The target is a 3-oxoacyl-ACP synthase from the Bacillus cereus group, or possibly one domain of it. Its site combines a helical face, where charged and hydrophobic side chains mix, with neighbouring strands and a loop.

Target sequence: MGINELIEEQTKIKRPILTPEEQEIIEKKIIDSYTSESEILLTYFEDGRLLTCYMTVVNMNSLKRSITCTDPYHNKIKINFKDIIHIQ

Starting antibody Fv: VH: QVQLVESGGGVVQPGRSLRLSCAASGFSTNDIHMHWVRQAPGKGLEWVAVIFLLSGIISYIESVKGRFTISRDNSKNTLYLQMNSLRVEDTAVYYCALLGVPKKGLSDNWGQGTLVTVSS VL: DVVMTQSPLSLAVTLGQPASISCRSTQSLVDSNGNTYLNWFQQRPGQSPRRLIYKVSNRDSGVPDRFSGSESGTDFTLKISRVEAEDVGLYYCMQSLKTPYTFGQGTKVEIK

Predicted starting complex, target first:
């Protein structure tokens, strides 16, 4: 394990735990973005870190419990619902 | 083009069970929440239950918790309400309904309702 | 639970005149993004309900523009600018901010 990998391990966090009420709020905001085609500022958990990006929700998959978003550069990003921590 | 059709209502004695179904067509059940709402004869509307699409959170009104179970079968585009330990006060027309913010091209839709009568 | 209280519970209106229905919430219906989750539904005699208004003032598809909605804090108003015969029925407000969703008691509109 290299020095950079050790530093990365020391700075990683666990996935934040959300209440059912918080998850209901997040889902409502996701649906609002999907239905109105509006941009949202989405914070999600990935590999021990929180990432925050502007996104527009373009698809939802209730079987996988995931969403597909586009960023301002038109990249498609798939995010599992359980990894979404906050929407502003 | 959007259609919701409830079925499974009937007359039953207290303590018995019924399973309601809501068959959906003209839209994807992945795109909008389907809710159960009931209306007792001559009374107002009462929201009953939802199962959330992404979180999987299930919510009920207090009076039915522990007795009713909501579920979905996405392969059949169908919402279910399993009603156990039925009481006289559960007597109502049961609707399934789209209650979310509408996407362009989708409007609010309610089924025709299915009557559940609980009497001895 | 959020309690929704409607007034009046019954309203008799002369054809062609305006009608106004009030709804009050025991809690704010505003989310952190400023959206207000107050809806109005109509139920004509013998029919299933239909939505008229979502998010306070947005008419659903196919709803005539004589229907309008407004808010002041936790007080909400549905107005019908000129009542027509087809407007007879029951009207409900509903909050959809958080489960359990809750309806007002309903307002019966009749032509006198």
């Amino acid at each position: 394990m290299g020095i950079n990998e050790l530093i990365e391990e020391q700075t990683k966090i666990k996935r934040p735990i959300l209440t059912p009420e918080e998850q209901e709020i997040i889902e409502k905001k996701i649906i609002d973005s999907y239905t109105s085609e509006s941009e949202i500022l989405l914070t999600y958990f990935e590999d021990g870190r929180l990432l925050t990006c502007y996104m527009t929700v373009v698809n939802m998959n209730s079987l996988k419990r995931s969403i597909t978003c586009t960023d301002p550069y038109h990249n498609k990003i798939k995010i599992n619902f359980k990894d979404i921590i906050h929407i502003q | 083009q959007v259609q919701l059709v409830e079925s499974g209502g009937g007359v039953v004695q207290p303590g018995r069970s019924l399973r309601l179904s809501c068959a959906a067509s003209g839209f994807s059940t992945n795109d909008i929440h389907m809710h159960w709402v009931r209306q007792a004869p001559g009374k107002g509307l009462e929201w009953v239950a939802v199962i959330f699409l992404l979180s999987g959170i299930i919510s009920y009104i207090e009076s039915v918790k522990g007795r009713f179970t909501i579920s979905r079968d996405n392969s059949k585009n169908t919402l279910y309400l399993q009603m156990n330990s039925l009481r006289v006060e559960d007597t109502a027309v049961y609707y399934c309904a789209l209650l979310g913010v509408p996407k362009k091209g989708l409007s609010d839709n309610w089924g025709q309702g299915t009557l559940v009568t609980v009497s001895s | 639970d959020v309690v929704m209280t409607q007034s009046p519970l019954s309203l008799a209106v002369t054809l062609g005149q305006p009608a106004s229905i009030s709804c009050r919430s025991t809690q704010s219906l505003v989310d952190s993004n400023g959206n207000t989750y107050l809806n109005w539904f109509q139920q004509r005699p013998g029919q299933s309900p239909r939505r008229l208004i979502y998010k306070v003032s947005n008419r659903d598809s196919g709803v005539p523009d004589r229907f309008s909605g407004s808010e002041s804090g936790t007080d909400f108003t549905l107005k019908i600018s000129r009542v027509e015969a087809e407007d007879v029925g029951l009207y409900y407000c509903m909050q959809s901010l958080k489960t359990p969703y809750t309806f007002g008691q309903g307002t019966k509109v009749e032509i006198k």

Numbering is sequential along each chain. Binder residues are marked VH or VL, and unmarked residues belong to the target. All structures and outcomes here come from computational prediction, and none from experiment.

At the start, CDR-H2 gathers around the target's E27. VH H33 and VH S55 hydrogen-bond to this glutamate, while VH L54 rests against it and I30, R65, I67 and F81. CDR-H1 reaches Y34 and S62, and VL meets E24, K28, K29 and D32. Each mutant is compared with the parent sequence, the best design so far.

VH L54R with VL K55R/L97D/K98R is predicted to bind far worse. The mutant cannot be placed reliably, so its contacts are unknown. Burying a charge among the hydrophobic neighbours of VH L54 is a plausible cost, though the VL substitutions may also contribute.

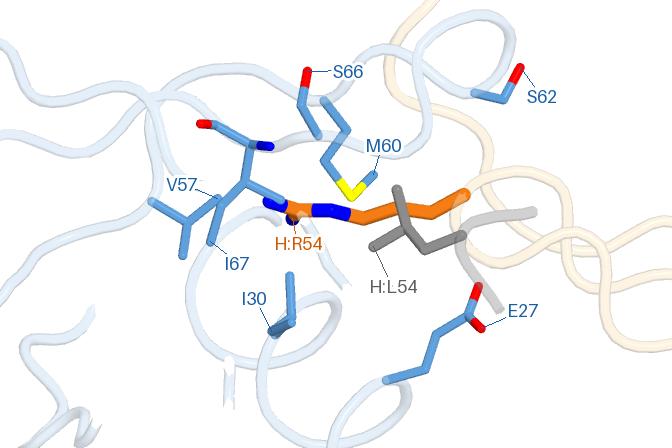
VH L54R overlaid on the parent pose near target E27, I30, M60 and I67, with the old side chain gray, the new orange and target residues blue. Each close-up shows one of several predicted models, with close polar atoms joined by dashes; the discussion ignores those that don't recur across predictions.

VH T29S lowers predicted affinity. Threonine has no stable contact, whereas serine touches N61 and hydrogen-bonds with the backbones of M60 and S62. These added contacts do not explain the loss.

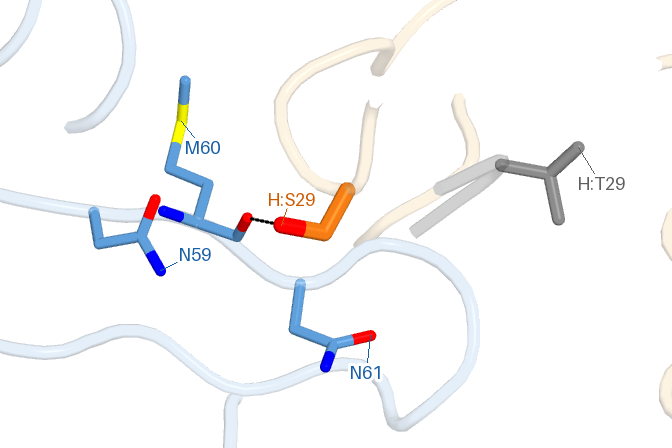
VH T29S in the mutant's pose, beside target N59, M60 and N61.

With VH S55Q and VL S96Q/T99K, computed binding goes down sharply. VH Q55 reaches the P20 backbone but lacks serine's side-chain hydrogen bond to E27, and nearby packing on P20, S62 and L63 disappears. VL Q96 keeps its backbone bond to K28, and VL K99 forms a salt bridge with E24. The disturbance around CDR-H2 may outweigh that new charge pair.

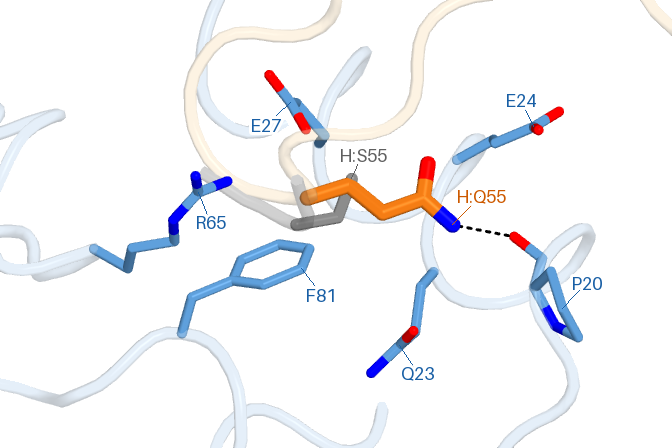
VH S55Q among target P20, Q23, E27 and F81.

VH F52K is predicted to be harmless but no improvement, and is not kept. The ring's packing on E24 and E27 gives way to packing and a salt bridge with E24, apparently an even trade on this acidic patch.

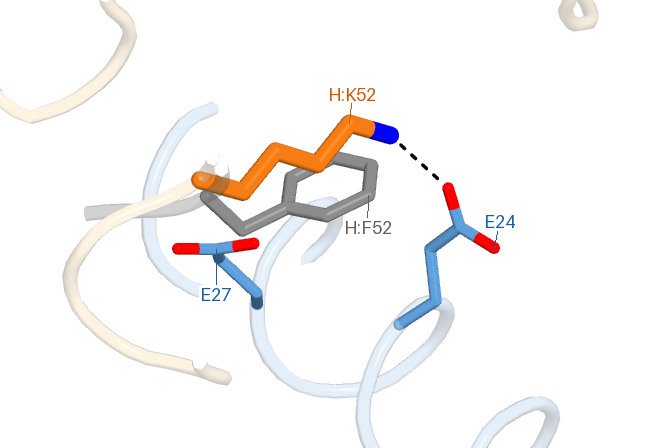
VH F52K beside target E24 and E27.

VH T29S/F52K/G56Q/I57T is predicted to bind better and becomes the parent sequence. The pose shifts, with VH S29 lying along M60 to S62 and VH K52 pairing with E24. VH Q56 supplies a side chain against R65, which glycine hardly reached, VH T57 meets E24, and VH I32 settles on the target's I31. Neither of the first two substitutions helps alone, so the gain presumably comes from the other two or from the combination.

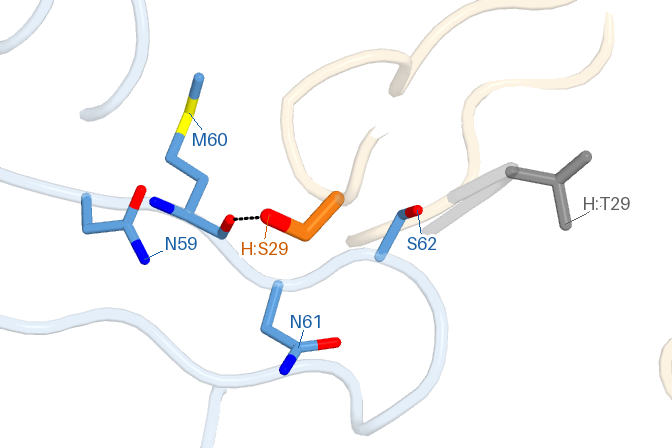
VH T29S in the mutant's pose, with target N59, M60, N61 and S62.

VH H33Q scores below the parent sequence. Histidine hydrogen-bonds to E27, but glutamine only grazes it, and VH S29 loses contacts along M60 to S62. The rigid ring probably positions a donor better than a flexible amide does.

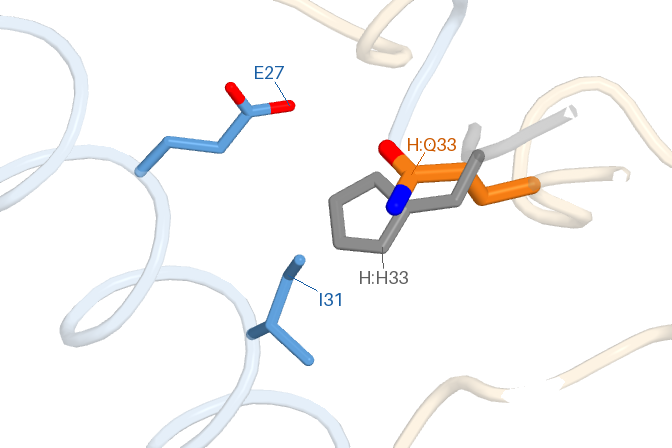
VH H33Q beside target E27 and I31.

Predicted affinity rises with VH S28I, which is carried forward. Both side chains only brush S62, so direct contacts do not account for the gain.

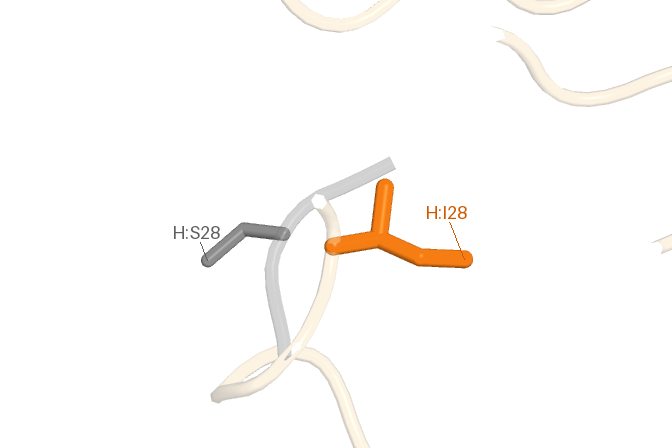
VH S28I, with no target residue near enough to draw.

VH I28S/K52R/Q56G/T57I scores far below the parent sequence. Arginine preserves the E24 salt bridge and VH I57 packs against P20, Q23 and E24, but glycine gives up the packing on R65. Three substitutions undo changes from earlier gains, which may explain the fall without arginine being at fault.

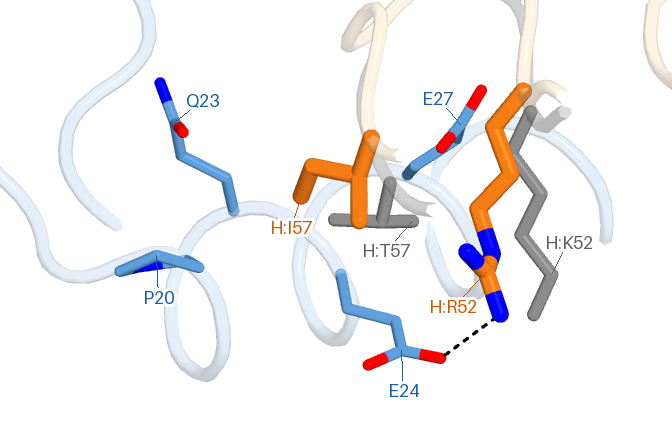
VH K52R/T57I with target P20, Q23, E24 and E27.

VH D31S/I32D/K52L/L106V is predicted to be very harmful. In the parent sequence, VH I32 nestles among the target's E27, I31, M60 and S62, while aspartate makes no lasting contact. A carboxylate likely suits neither the hydrophobic neighbours nor the glutamate. VH L52 also forfeits the E24 salt bridge and VH V106 loses Y34, although VH S31 picks up M60.

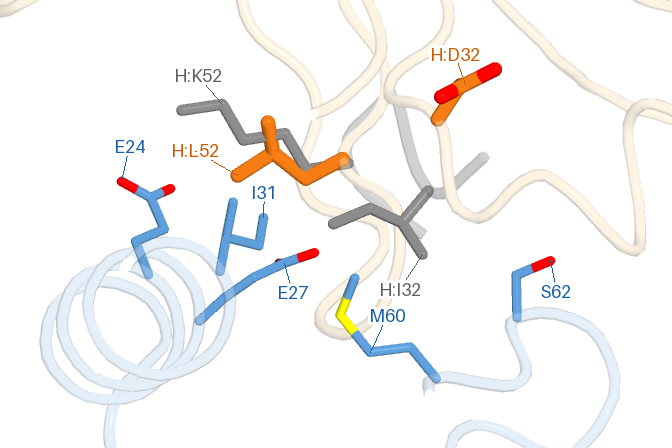
VH I32D/K52L with target E24, E27, I31, M60 and S62.

Computed binding drops steeply for VH D31Y/I32V/L53F/L54E, and no dependable pose emerges. One suspect among the four is VH E54, which would put a negative charge where leucine lies against E27 and F81.

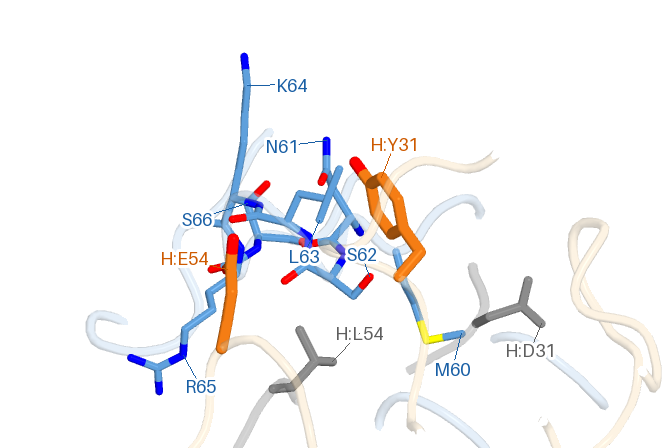
VH D31Y/L54E overlaid on the parent pose, near target M60, S62 and R65.

VH F27L/D31Y with VL Y37E scores above the parent sequence and replaces it. VL Y37 by now only skims K28 and D32, whereas glutamate forms a salt bridge with K28. VH Y31 retains the backbone bond to S62, and VH position 27 has no steady contact before or after. Elsewhere, VH Q56 gains a hydrogen bond to R65. The new charge pair is an attractive explanation, but no mutant isolates it.

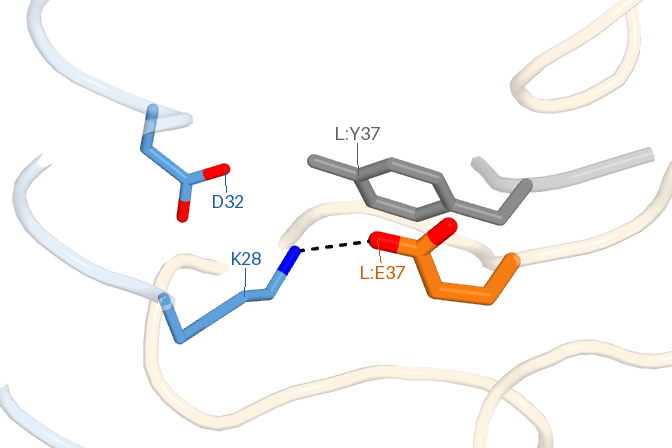
VL Y37E beside target K28 and D32.

VH L53Q/L54I/S55D is predicted to bind much worse, and its placement is uncertain. In the parent sequence this stretch covers S62, R65, F81 and E27. Aspartate would replace a hydroxyl bonded to E27 with a like charge, so repulsion may add to the altered packing.

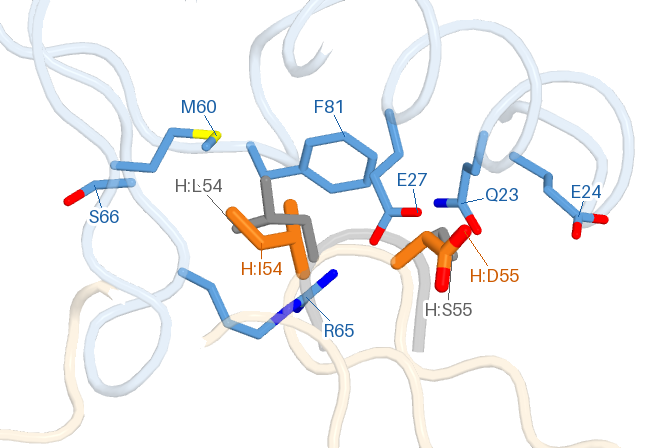
VH L54I/S55D near target E24, E27, R65 and F81.

Predicted affinity falls a long way with VH S29P/N30S/S55K, again without a trustworthy pose. Proline lacks a backbone NH and could disrupt the pairing of VH S29 with S62. Lysine may also fit poorly at VH position 55, despite the acidic neighbours.

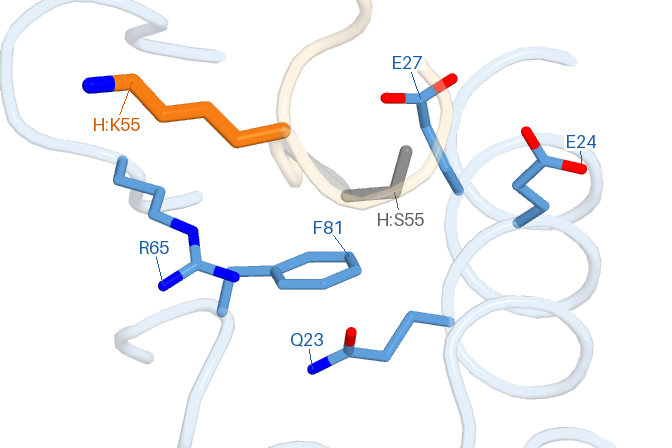
VH S55K overlaid on the parent pose, near target Q23, E24, E27 and F81.

VH N30G/L54I/S55T/P102R sends computed binding far down. VH positions 30 and 102 remain marginal contacts. VH I54 and VH T55 still touch F81, but both lose their hydrogen bonds to E27. These substitutions look conservative, yet each adds a branch next to the backbone, which may stop the loop fitting around the glutamate.

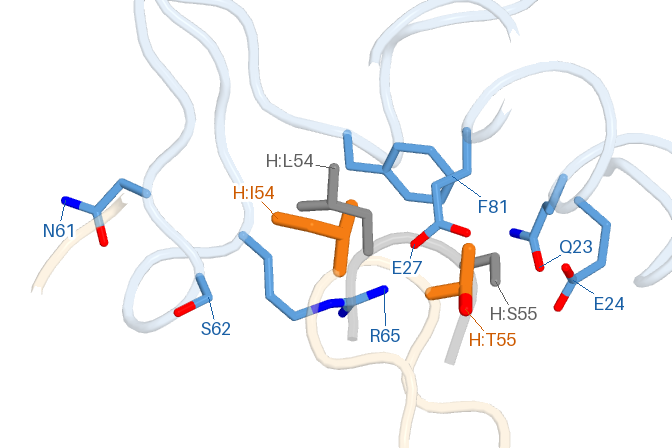
VH L54I/S55T with target E27, S62, R65 and F81.

VH S55L leaves predicted affinity about level and is not adopted. Like serine, leucine contacts Q23, E24, E27 and F81, but the hydrogen bonds to E27 go, as does the salt bridge from VH K52 to E24. A larger nonpolar surface may compensate. Neither small size nor a hydroxyl therefore seems essential here.

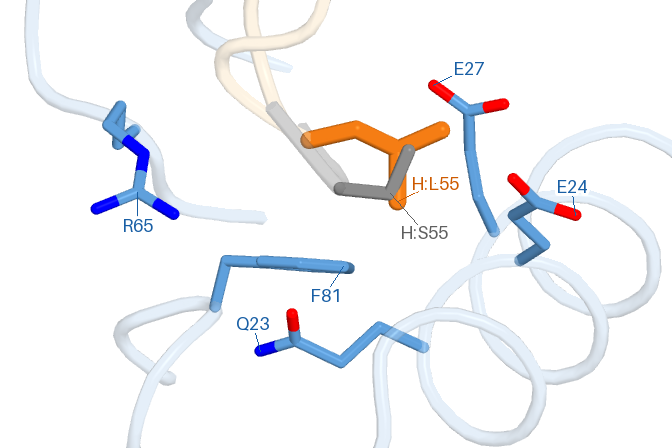
VH S55L among target Q23, E24, E27 and F81.

VH I32L/L54N/S55P with VL E37Y is predicted to bind far worse, and yields no reliable complex. Tyrosine cannot keep the K28 salt bridge, asparagine offers less hydrophobic surface to F81, and proline removes a backbone donor near E27. Any of these could contribute.

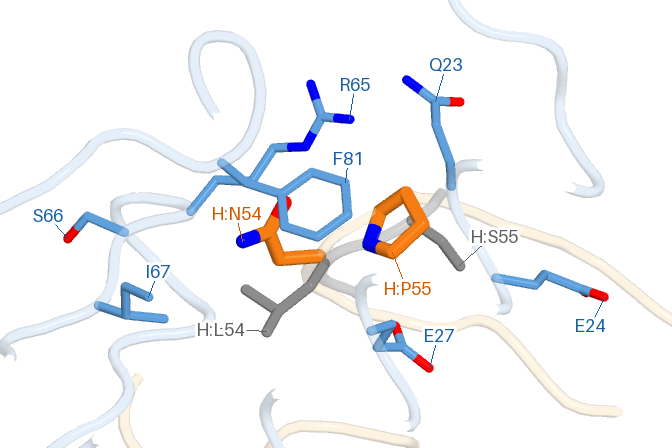
VH L54N/S55P overlaid on the parent pose, near target E27, R65, I67 and F81.

The best design overall carries VH F27L/S28I/T29S/D31Y/F52K/G56Q/I57T and VL Y37E. It is predicted to bind far better than the starting antibody, with a confidently modelled interface.

Final sequence: VH: QVQLVESGGGVVQPGRSLRLSCAASGLISNYIHMHWVRQAPGKGLEWVAVIKLLSQTISYIESVKGRFTISRDNSKNTLYLQMNSLRVEDTAVYYCALLGVPKKGLSDNWGQGTLVTVSS VL: DVVMTQSPLSLAVTLGQPASISCRSTQSLVDSNGNTELNWFQQRPGQSPRRLIYKVSNRDSGVPDRFSGSESGTDFTLKISRVEAEDVGLYYCMQSLKTPYTFGQGTKVEIK

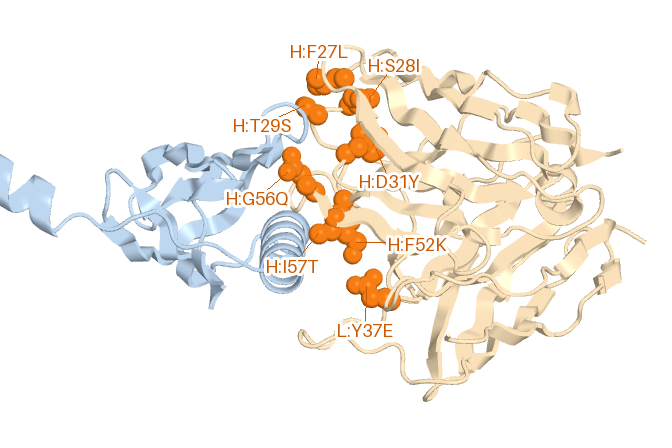
The final complex, with the target pale blue, the binder pale orange and side chains that differ from the start as orange spheres.

Against this target, the predictions favor surrounding E27 with hydrogen-bond donors while covering the nonpolar surface beside it. VH H33, VH S55 and the CDR-H2 backbone provide the donors. Hydrophobic VH I32 covers the target's I31 and M60, and VH L54 lies against R65 and F81. Every mutant replacing that leucine scores far lower, although each also carries other substitutions.

Around this core, the favored design matches charges: VH K52 with E24, VL E37 with K28, VL K55 with D32, and VH K103 with the target's E37. Neutral polar side chains complete the rim, with VH Q56 at R65, VH T57 at E24 and VH S29 along S62, the last appearing in an improvement only as part of a combination. Isoleucine is preferred to serine at VH position 28 for no evident contact reason.

The predictions argue against glutamine at VH position 33. More tentatively, since the evidence comes from combined substitutions, they disfavor charge at VH positions 32, 54 and 55, branching next to the backbone at the latter two, and proline wherever the backbone donates a hydrogen bond to the target.